Target, arginine--tRNA ligase: MSAVRFNIIRVSPEKGINFRWEDALSFESDSAPFIMYSHARACSISRRLKAAGHDVDALVAEVQDWYGLSDSAAALVKRIATFAEALNNSIVGQRPNLFSSYLLALATEYNRFYHDNHVMEDTGINSRNLALSETARELIAAGCEGLGIIAVESM

Starting design, a 68-residue minibinder: MKRLKRLKKFFKIVVRLSLRIFAPGEDYDELLEEFEEEIDKIEDEDELTEFFSKVTELLKDKYKKLVQ

Modelled complex:
């Protein structure tokens, strides 16, 4: 039922063949701009650090633990930790709306994290905050692609 | 078959990112290789979904131990 509605809402038959941001988020019209905005914020951080000559992957690899996180960073870690379960529940149940709700929650937690935490500090790069920002960036992108997979499967 | 290949790729990404969160500072290259090999062996979509369900239970259990 959700997959049929999703396919009907698709704006272009040609666009329904490949994964696209607008296709992946079309059935959550209120949340799509917010999720894309959150992803763009994370991309901007990654892009700025790379342009300044930082090896982002190496900095992420430096992280040894998640001790000492702020409340919003700890909330983001907990949200990220449930990604695999949320995805699996949506696939098994053929309910892409469950996963789109998860992605909205992830984007919401990321934006709270973004407001309260800085990757680029006066003392240097905060590798924990960078790793969380990078993980959110990658998960949001992967999740939007996964919504396209889930939605088509239900047909 | 293309759907199965896309799901395999997607599940591999999810497992990699989950290990970053659950196993920081650890060398999980070998564990990742094991997950990817098991995923690649699977030729049935229902079997792949079942395998991923077992992986998510393992990840959830590891998370609970981490926060306690």
């Amino acid at each position: 039922m959700s997959a049929v509605r999703f396919n009907i809402i698709r704006v272009s038959p040609e666009k329904g063949i490949n994964f696209r941001w607008e296709d992946a988020l079309s059935f959550e019209s209120d949340s799509a701009p917010f999720i894309m905005y959150s992803h763009a914020r994370a991309c901007s951080i990654s892009r700025r650090l790379k342009a300044a000559g930082h090896d982002v992957d190496a900095l992420v690899a430096e992280v040894q633990d998640w001790y000492g996180l702020s409340d919003s960073a700890a909330a983001l870690v907990k949200r990220i930790a449930t990604f695999a379960e949320a995805l699996n529940n949506s696939i098994v149940g053929q309910r892409p709306n469950l996963f789109s709700s998860y992605l909205l929650a992830l984007a919401t937690e990321y934006n709270r994290f973004y407001h309260d935490n800085h990757v680029m500090e006066d003392t240097g790069i905060n590798s924990r905050n960078l790793a969380l920002s990078e993980t959110a960036r990658e998960l949001i992108a992967a999740g939007c692609e996964g919504l396209g997979i889930i939605a088509v499967e239900s047909m | 078959m293309k759907r199965l290949k896309r799901l395999k790729k997607f599940f591999k990404i999810v497992v990699r990112l989950s290990l970053r969160i659950f196993a920081p500072g650890e060398d999980y290259d070998e564990l990742l290789e094991e997950f990817e090999e098991e995923i690649d062996k699977i030729e049935d979509e229902d079997e792949l979904t079942e395998f991923f369900s077992k992986v998510t239970e393992l990840l959830k259990d590891k998370y609970k131990k981490l926060v306690q």

The site was a mostly helical surface with a nonpolar middle, including target I80, F83, A84, L87 and L139, and an acidic border formed by E85, E138 and E153. Binder helix 1 ran from target E153 at one end to the W66 loop at the other, while binder helix 3 lay along target K78 to N88. All structures and changes in binding described here were computed predictions, with nothing measured in the lab. Each round started from the parent, meaning the best design up to that point, and every substitution was in the binder.

## Round 1: F22V

F22V, at the end of helix 1, ranked level with the parent and was not kept. The phenylalanine had rested against target A81, whereas valine found no steady partner. Binder P24 also lost contacts with the target's W66 loop, but binder T49 gained a backbone hydrogen bond to target N88 and binder Y63 reached target V77. These gains may have offset the losses.

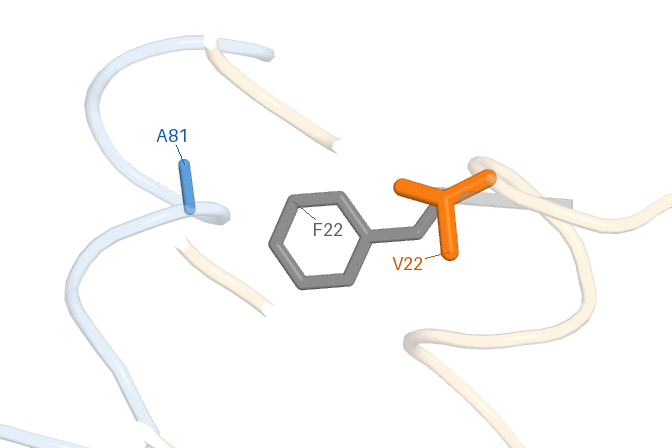
F22V beside target A81, with the old side chain in gray, the new one in orange and the target in blue. The close-ups each come from a single predicted structure, whose polar contacts are dashed; the discussion ignores those that don't recur across predictions.

## Round 2: T56A

T56A, in helix 3, was predicted to stabilize the complex and became the parent. Alanine met the same target residues as threonine, A84 and E85. Elsewhere, binder F22 gained contacts with target V77 and I80, and binder T49 formed a backbone hydrogen bond to target N88, although binder P24 lost some loop contacts. The smaller side chain may have let helix 3 settle more comfortably against the target helix.

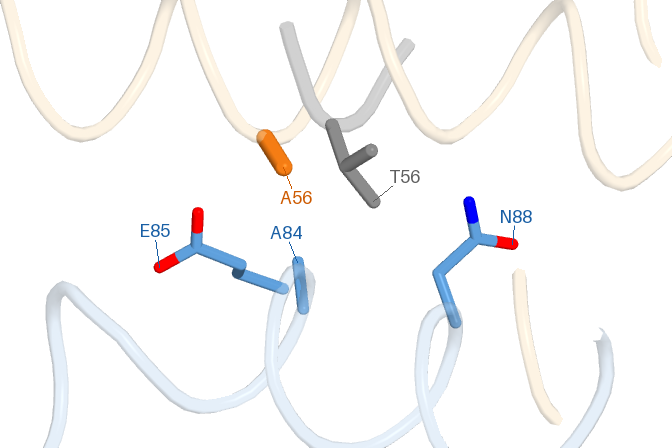
T56A with target A84, E85 and N88.

## Round 3: R20M

R20M, in helix 1, ranked far lower than the parent and was discarded. Arginine had lain against target V60, hydrogen-bonded to T135 and formed a salt bridge with E138. Methionine offers a long, flexible chain but neither the charge nor the hydrogen bond donors. Losing those is a likely explanation, though the variant could not be placed reliably enough to examine its contacts.

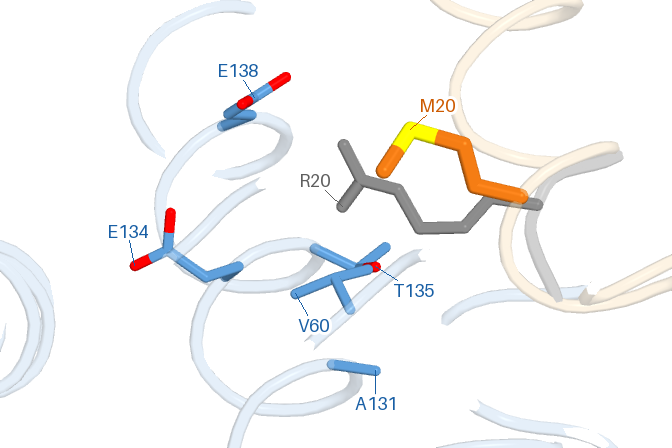
R20M among target V60, A131, E134, T135 and E138.

## Round 4: F52W

The helix 3 substitution F52W underperformed in silico and was dropped. Tryptophan retained the contacts with target A84 and N88 and added a hydrogen bond to the A84 backbone. However, binder V14, F22 and T49 lost touch with target A84, I80 and I91, respectively. The larger ring seems to have disturbed the surrounding fit by more than its hydrogen bond could repay.

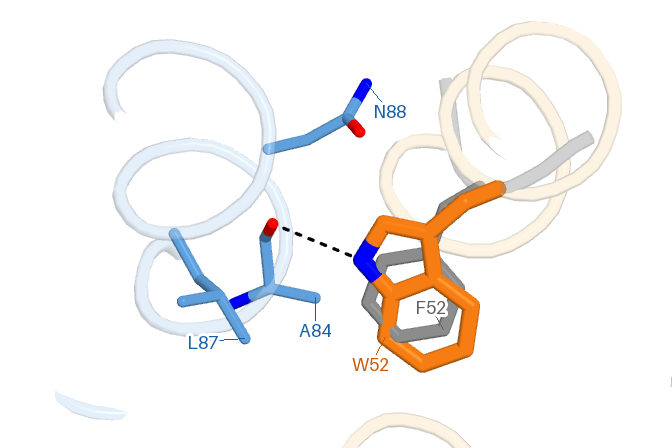
F52W next to target A84, L87 and N88.

## Round 5: L17I

L17I, in helix 1, made no appreciable difference to the ranking, so the parent stood. Like leucine, isoleucine lay against target E138 and L139, and it also reached T135. Meanwhile, binder R16 lost its salt bridge to target E138, and binder F10 lost contact with target F83 and G143. The position appeared to accept either shape of this nonpolar side chain.

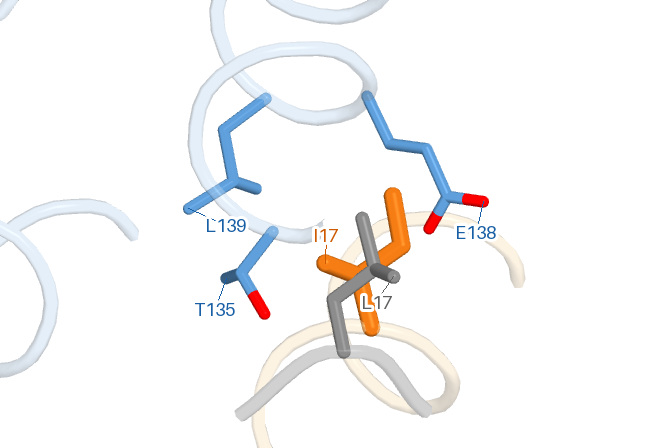
L17I against target T135, E138 and L139.

## Round 6: L17K/A56R

L17K/A56R was predicted to destabilize the complex severely and was rejected. In the parent, binder L17 had covered target E138 and L139, and binder A56 had sat against target A84 and E85. The variant had no dependable bound arrangement. Despite the nearby glutamates, long charged side chains probably fitted poorly into one or both of these close contacts, but their effects could not be separated.

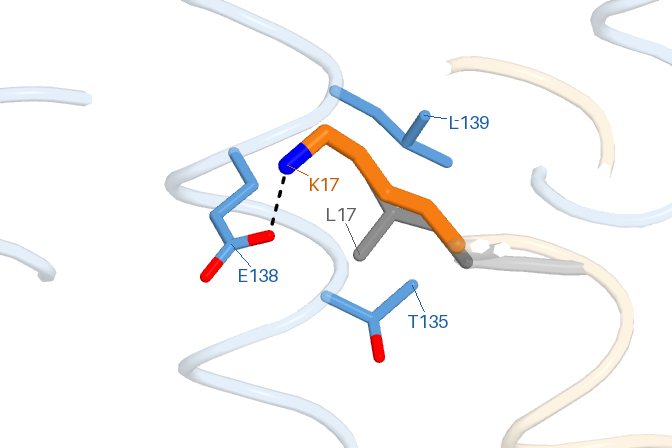
L17K with target T135, E138 and L139.

## Round 7: A56K

With A56K, the design fell far lower in the ranking, and alanine was retained. Lysine touched target E85 without forming a salt bridge and no longer met A84. Backbone hydrogen bonds from binder I21 to target W66 and from binder T49 to target N88 disappeared, as did the contact between binder F22 and target I80. Together with T56A, this suggested that small size mattered more here than a complementary charge.

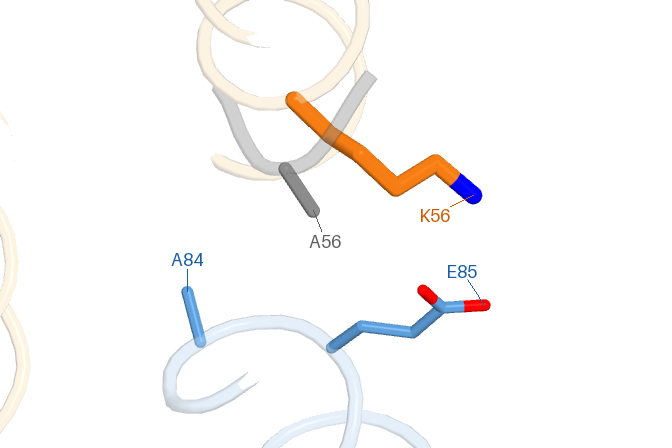
A56K facing target A84 and E85.

## Round 8: I21A

I21A, near the end of helix 1, underperformed heavily in silico and was not kept. Isoleucine had nestled among target W66, I80 and T135. Alanine preserved the backbone hydrogen bond to W66 but gave up all of that packing, and some contacts from binder R3 and F10 were lost too. Filling this largely nonpolar recess appeared to matter greatly, even with the hydrogen bond intact.

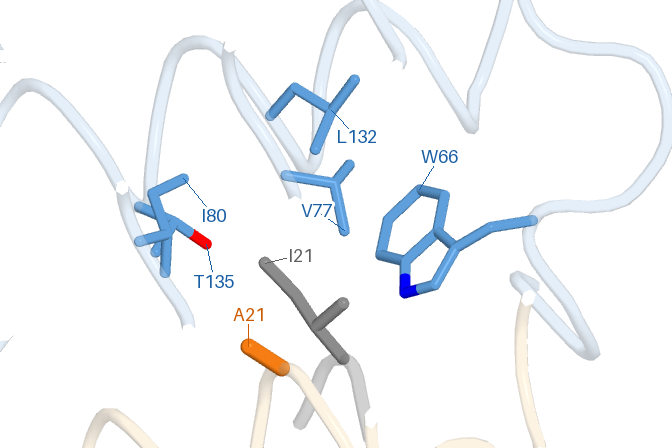
I21A among target W66, V77, I80, L132 and T135.

## Round 9: F11Y/I21V

The helix 1 pair F11Y/I21V ranked far lower and was discarded. Tyrosine kept the ring's contacts with target L87 and I91 and added a hydrogen bond to N88. Valine still met target W66 and T135 but fell short of I80, while binder L7 and F10 also lost contacts. An underfilled recess would agree with I21A, although the tyrosine may have contributed.

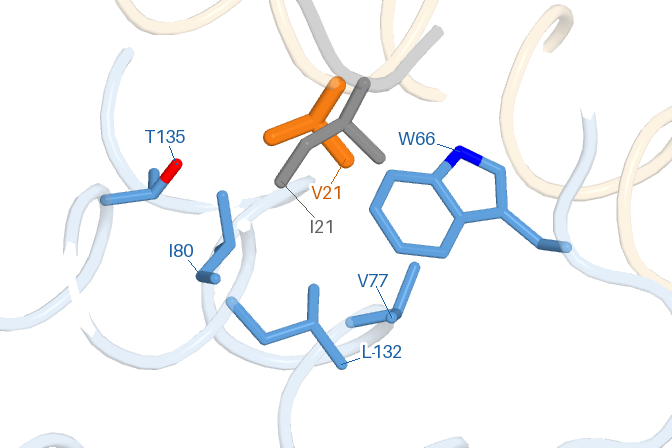
I21V with target W66, V77, I80, L132 and T135.

## Round 10: L7I/L59N

L7I/L59N was predicted to destabilize the complex greatly, leaving the parent unchanged. Binder L7, in helix 1, had leaned on target I149, while binder L59, in helix 3, had only grazed target A81 and A84. No trustworthy placement emerged for the variant, and those modest contacts did not explain so large a drop. Both new residues favor helices less than leucine does, so the binder's own fold may have suffered.

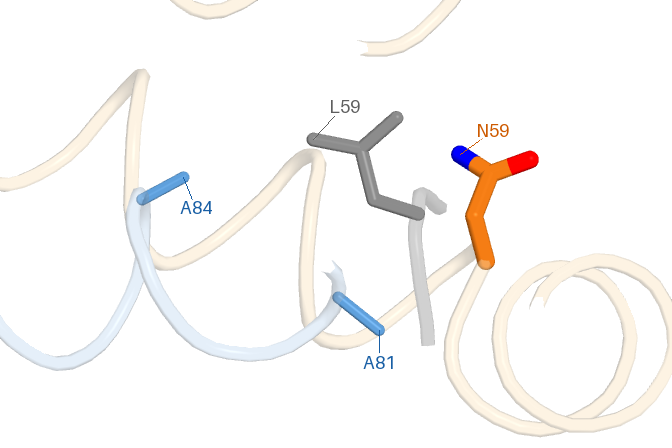
L59N near target A81 and A84, with the variant laid onto the earlier design's pose.

## Round 11: R3D/I21L

R3D/I21L, at opposite ends of helix 1, underperformed by a wide margin in silico and was dropped. Arginine had hydrogen-bonded to the backbone of target I149 and touched E153. Aspartate lost both interactions and put a negative charge near that glutamate. Leucine kept all the partners of binder I21, though binder L7 and F10 lost contacts. Charge repulsion was a plausible cause, but neither substitution was tested alone.

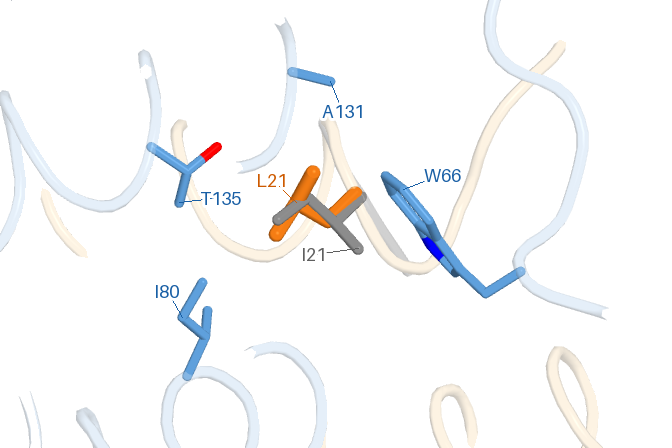
I21L with target W66, I80, A131 and T135, with the old binder laid onto the new pose.

## Round 12: E45M

E45M, in helix 3, ranked lower and was not adopted. Both side chains merely brushed target I91, so the local contacts did not explain the result. Farther away, binder L7 gained a contact with target I91, but binder R3 lost its hydrogen bond to target I149, and binder I21 lost both its hydrogen bond to target W66 and its contact with T135.

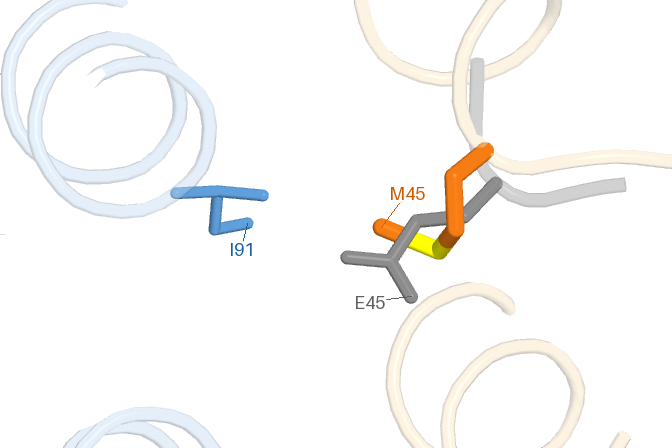
E45M near target I91.

## Round 13: L66M

L66M, near the end of helix 3, outperformed the parent in silico and was carried forward with T56A. Leucine had contacted target W66, and methionine kept that contact while extending to target V77. Its longer, unbranched side chain probably suited the span between these two nonpolar residues, and no contacts were lost elsewhere.

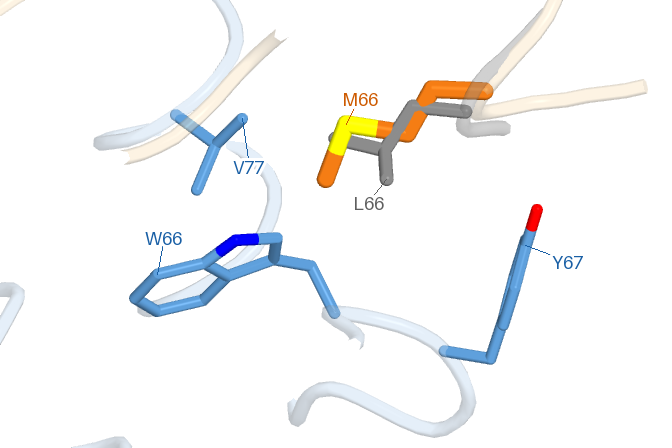
Binder L66M beside target W66, Y67 and V77.

## Round 14: F10L/D44T

F10L/D44T was predicted to stabilize the complex, and both substitutions joined the parent. In helix 1, leucine kept the contacts with target L87 and A142, gave up F83, G143 and G146, and picked up E145. Binder R6 gained a salt bridge to target E145, while binder L7 and K9 reached target I91 and G16, respectively. Binder position 44, in a loop, had no steady target contact before or after. The smaller leucine may have let helix 1 reseat, but an indirect benefit from D44T could not be excluded.

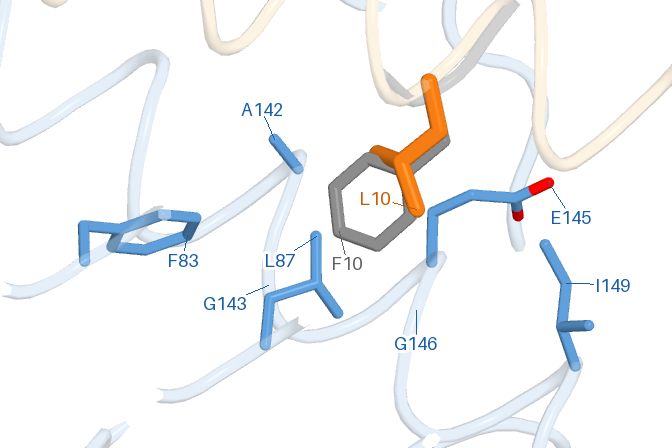
F10L among target F83, L87, A142, G143, E145, G146 and I149.

## Round 15: F52N

F52N ranked lower than the new parent and was set aside. Asparagine stayed against target N88 but lost A84, and the backbone hydrogen bond between binder I21 and target W66 also disappeared. Since the larger tryptophan had underperformed as well, phenylalanine seemed to offer a suitable amount of nonpolar surface for this spot.

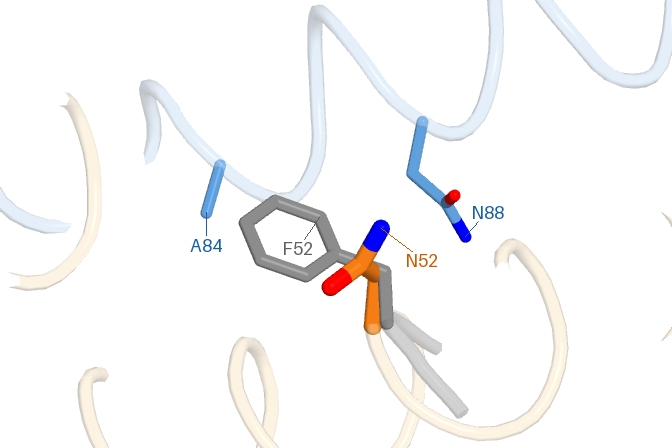
F52N beside target A84 and N88.

## Round 16: L17I

Repeated on the updated parent, L17I ranked about even and was not kept. Isoleucine again added target T135 to the existing contacts with E138 and L139, while this time binder M66 lost touch with target V77. In both backgrounds, the extra local contact brought no net predicted benefit.

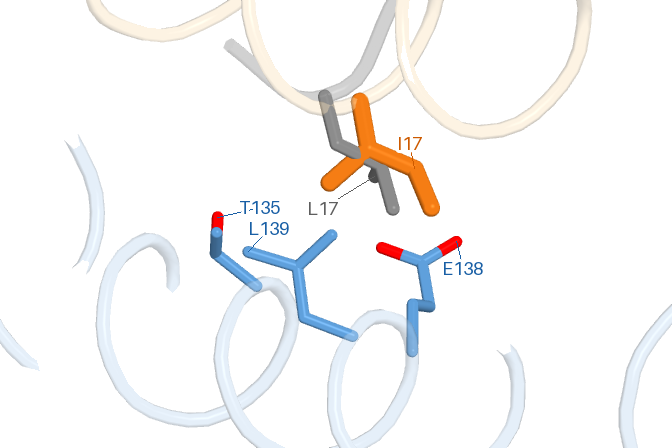
L17I alongside target T135, E138 and L139.

## Round 17: S18H

S18H, in helix 1, was predicted to destabilize the complex and was rejected. Serine had made no steady target contact, whereas histidine pressed against target I80, F83 and L139 and hydrogen-bonded to the I80 backbone. Binder L10 and I13, however, lost target E145 and G16, respectively. Burying a bulky, polar ring among nonpolar residues may have cost more than the new contacts returned.

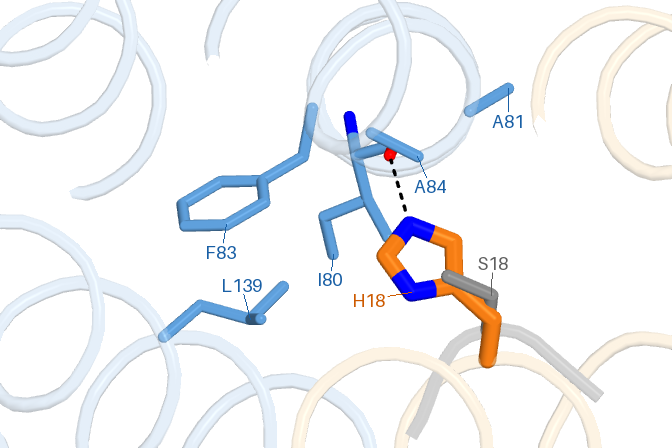
S18H among target I80, A81, F83, A84 and L139.

## Round 18: F11Q/S18H

F11Q/S18H underperformed in silico, and neither substitution was kept. Histidine made the same contacts as in the previous round. Glutamine gave up the phenylalanine's packing against target L87 and I91 and only skimmed N88. Because S18H alone had already ranked lower, the cost of losing the aromatic ring remained uncertain.

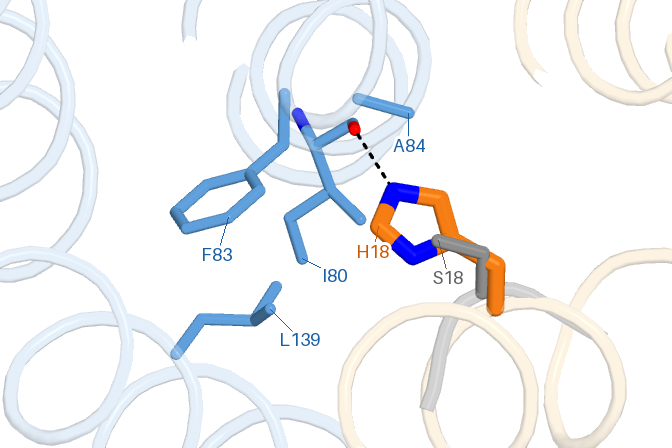
S18H with target I80, F83, A84 and L139.

## Round 19: V14L

V14L, in the middle of helix 1, ranked far lower and was discarded. Valine had fitted against target F83 and A84, but leucine met only F83. Binder L10, F52 and M66 also lost contact with target L87, N88 and V77, respectively. Losses across both helices suggested that the longer side chain acted as a wedge at the center of the interface.

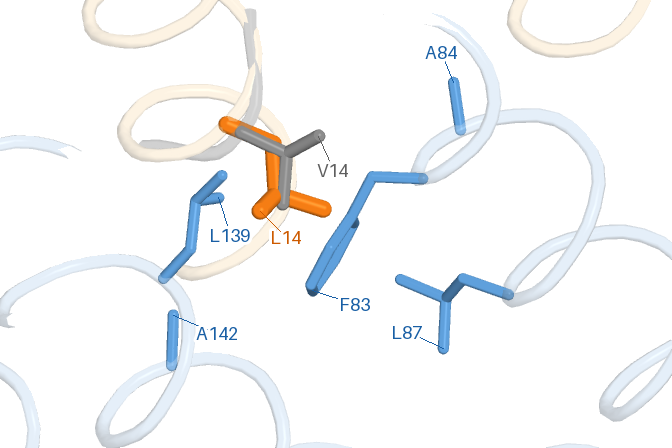
V14L among target F83, A84, L87, L139 and A142.

## The resulting design

The best design came from round 14. It carried F10L/D44T/T56A/L66M, ranked far higher than the start and had a confidently predicted interface.

Final sequence: MKRLKRLKKLFKIVVRLSLRIFAPGEDYDELLEEFEEEIDKIETEDELTEFFSKVAELLKDKYKKMVQ

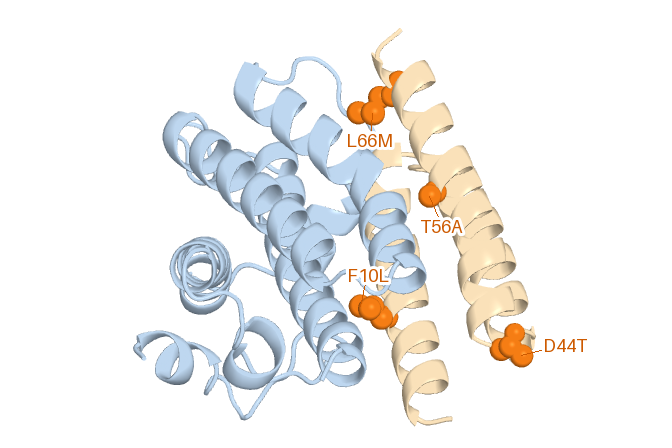
The whole final complex, with the target in pale blue, the binder in pale orange and the side chains changed by F10L/D44T/T56A/L66M as orange spheres.

## What this target wants from a binder

Along helix 1, the predictions favored closely sized nonpolar side chains: a compact valine at binder position 14 against target F83 and A84, and isoleucine at 21 among target W66, I80 and T135. Binder position 17 accepted leucine or isoleucine, and serine was preferred to histidine at 18. Leucine at 10 was favored in combination with D44T. The best-supported polar anchor was binder R20, paired with target T135 and E138, while binder R3, R6, R16 and K60 formed further modelled salt bridges along the acidic border.

Along helix 3, the predictions favored phenylalanine at binder position 52 over target A84 and N88, a small alanine at 56 against target A84 and E85, and a flexible methionine at 66 spanning target W66 and V77.

They argued against adding bulk at binder positions 14, 18, 52 or 56, shrinking 21 or 52, and replacing R20 or E45 with methionine. Less certainly, they disfavored an acidic residue near target E153. An added hydrogen bond or contact was often not enough to improve a design, so each substitution is best judged by the predicted fit of both helices.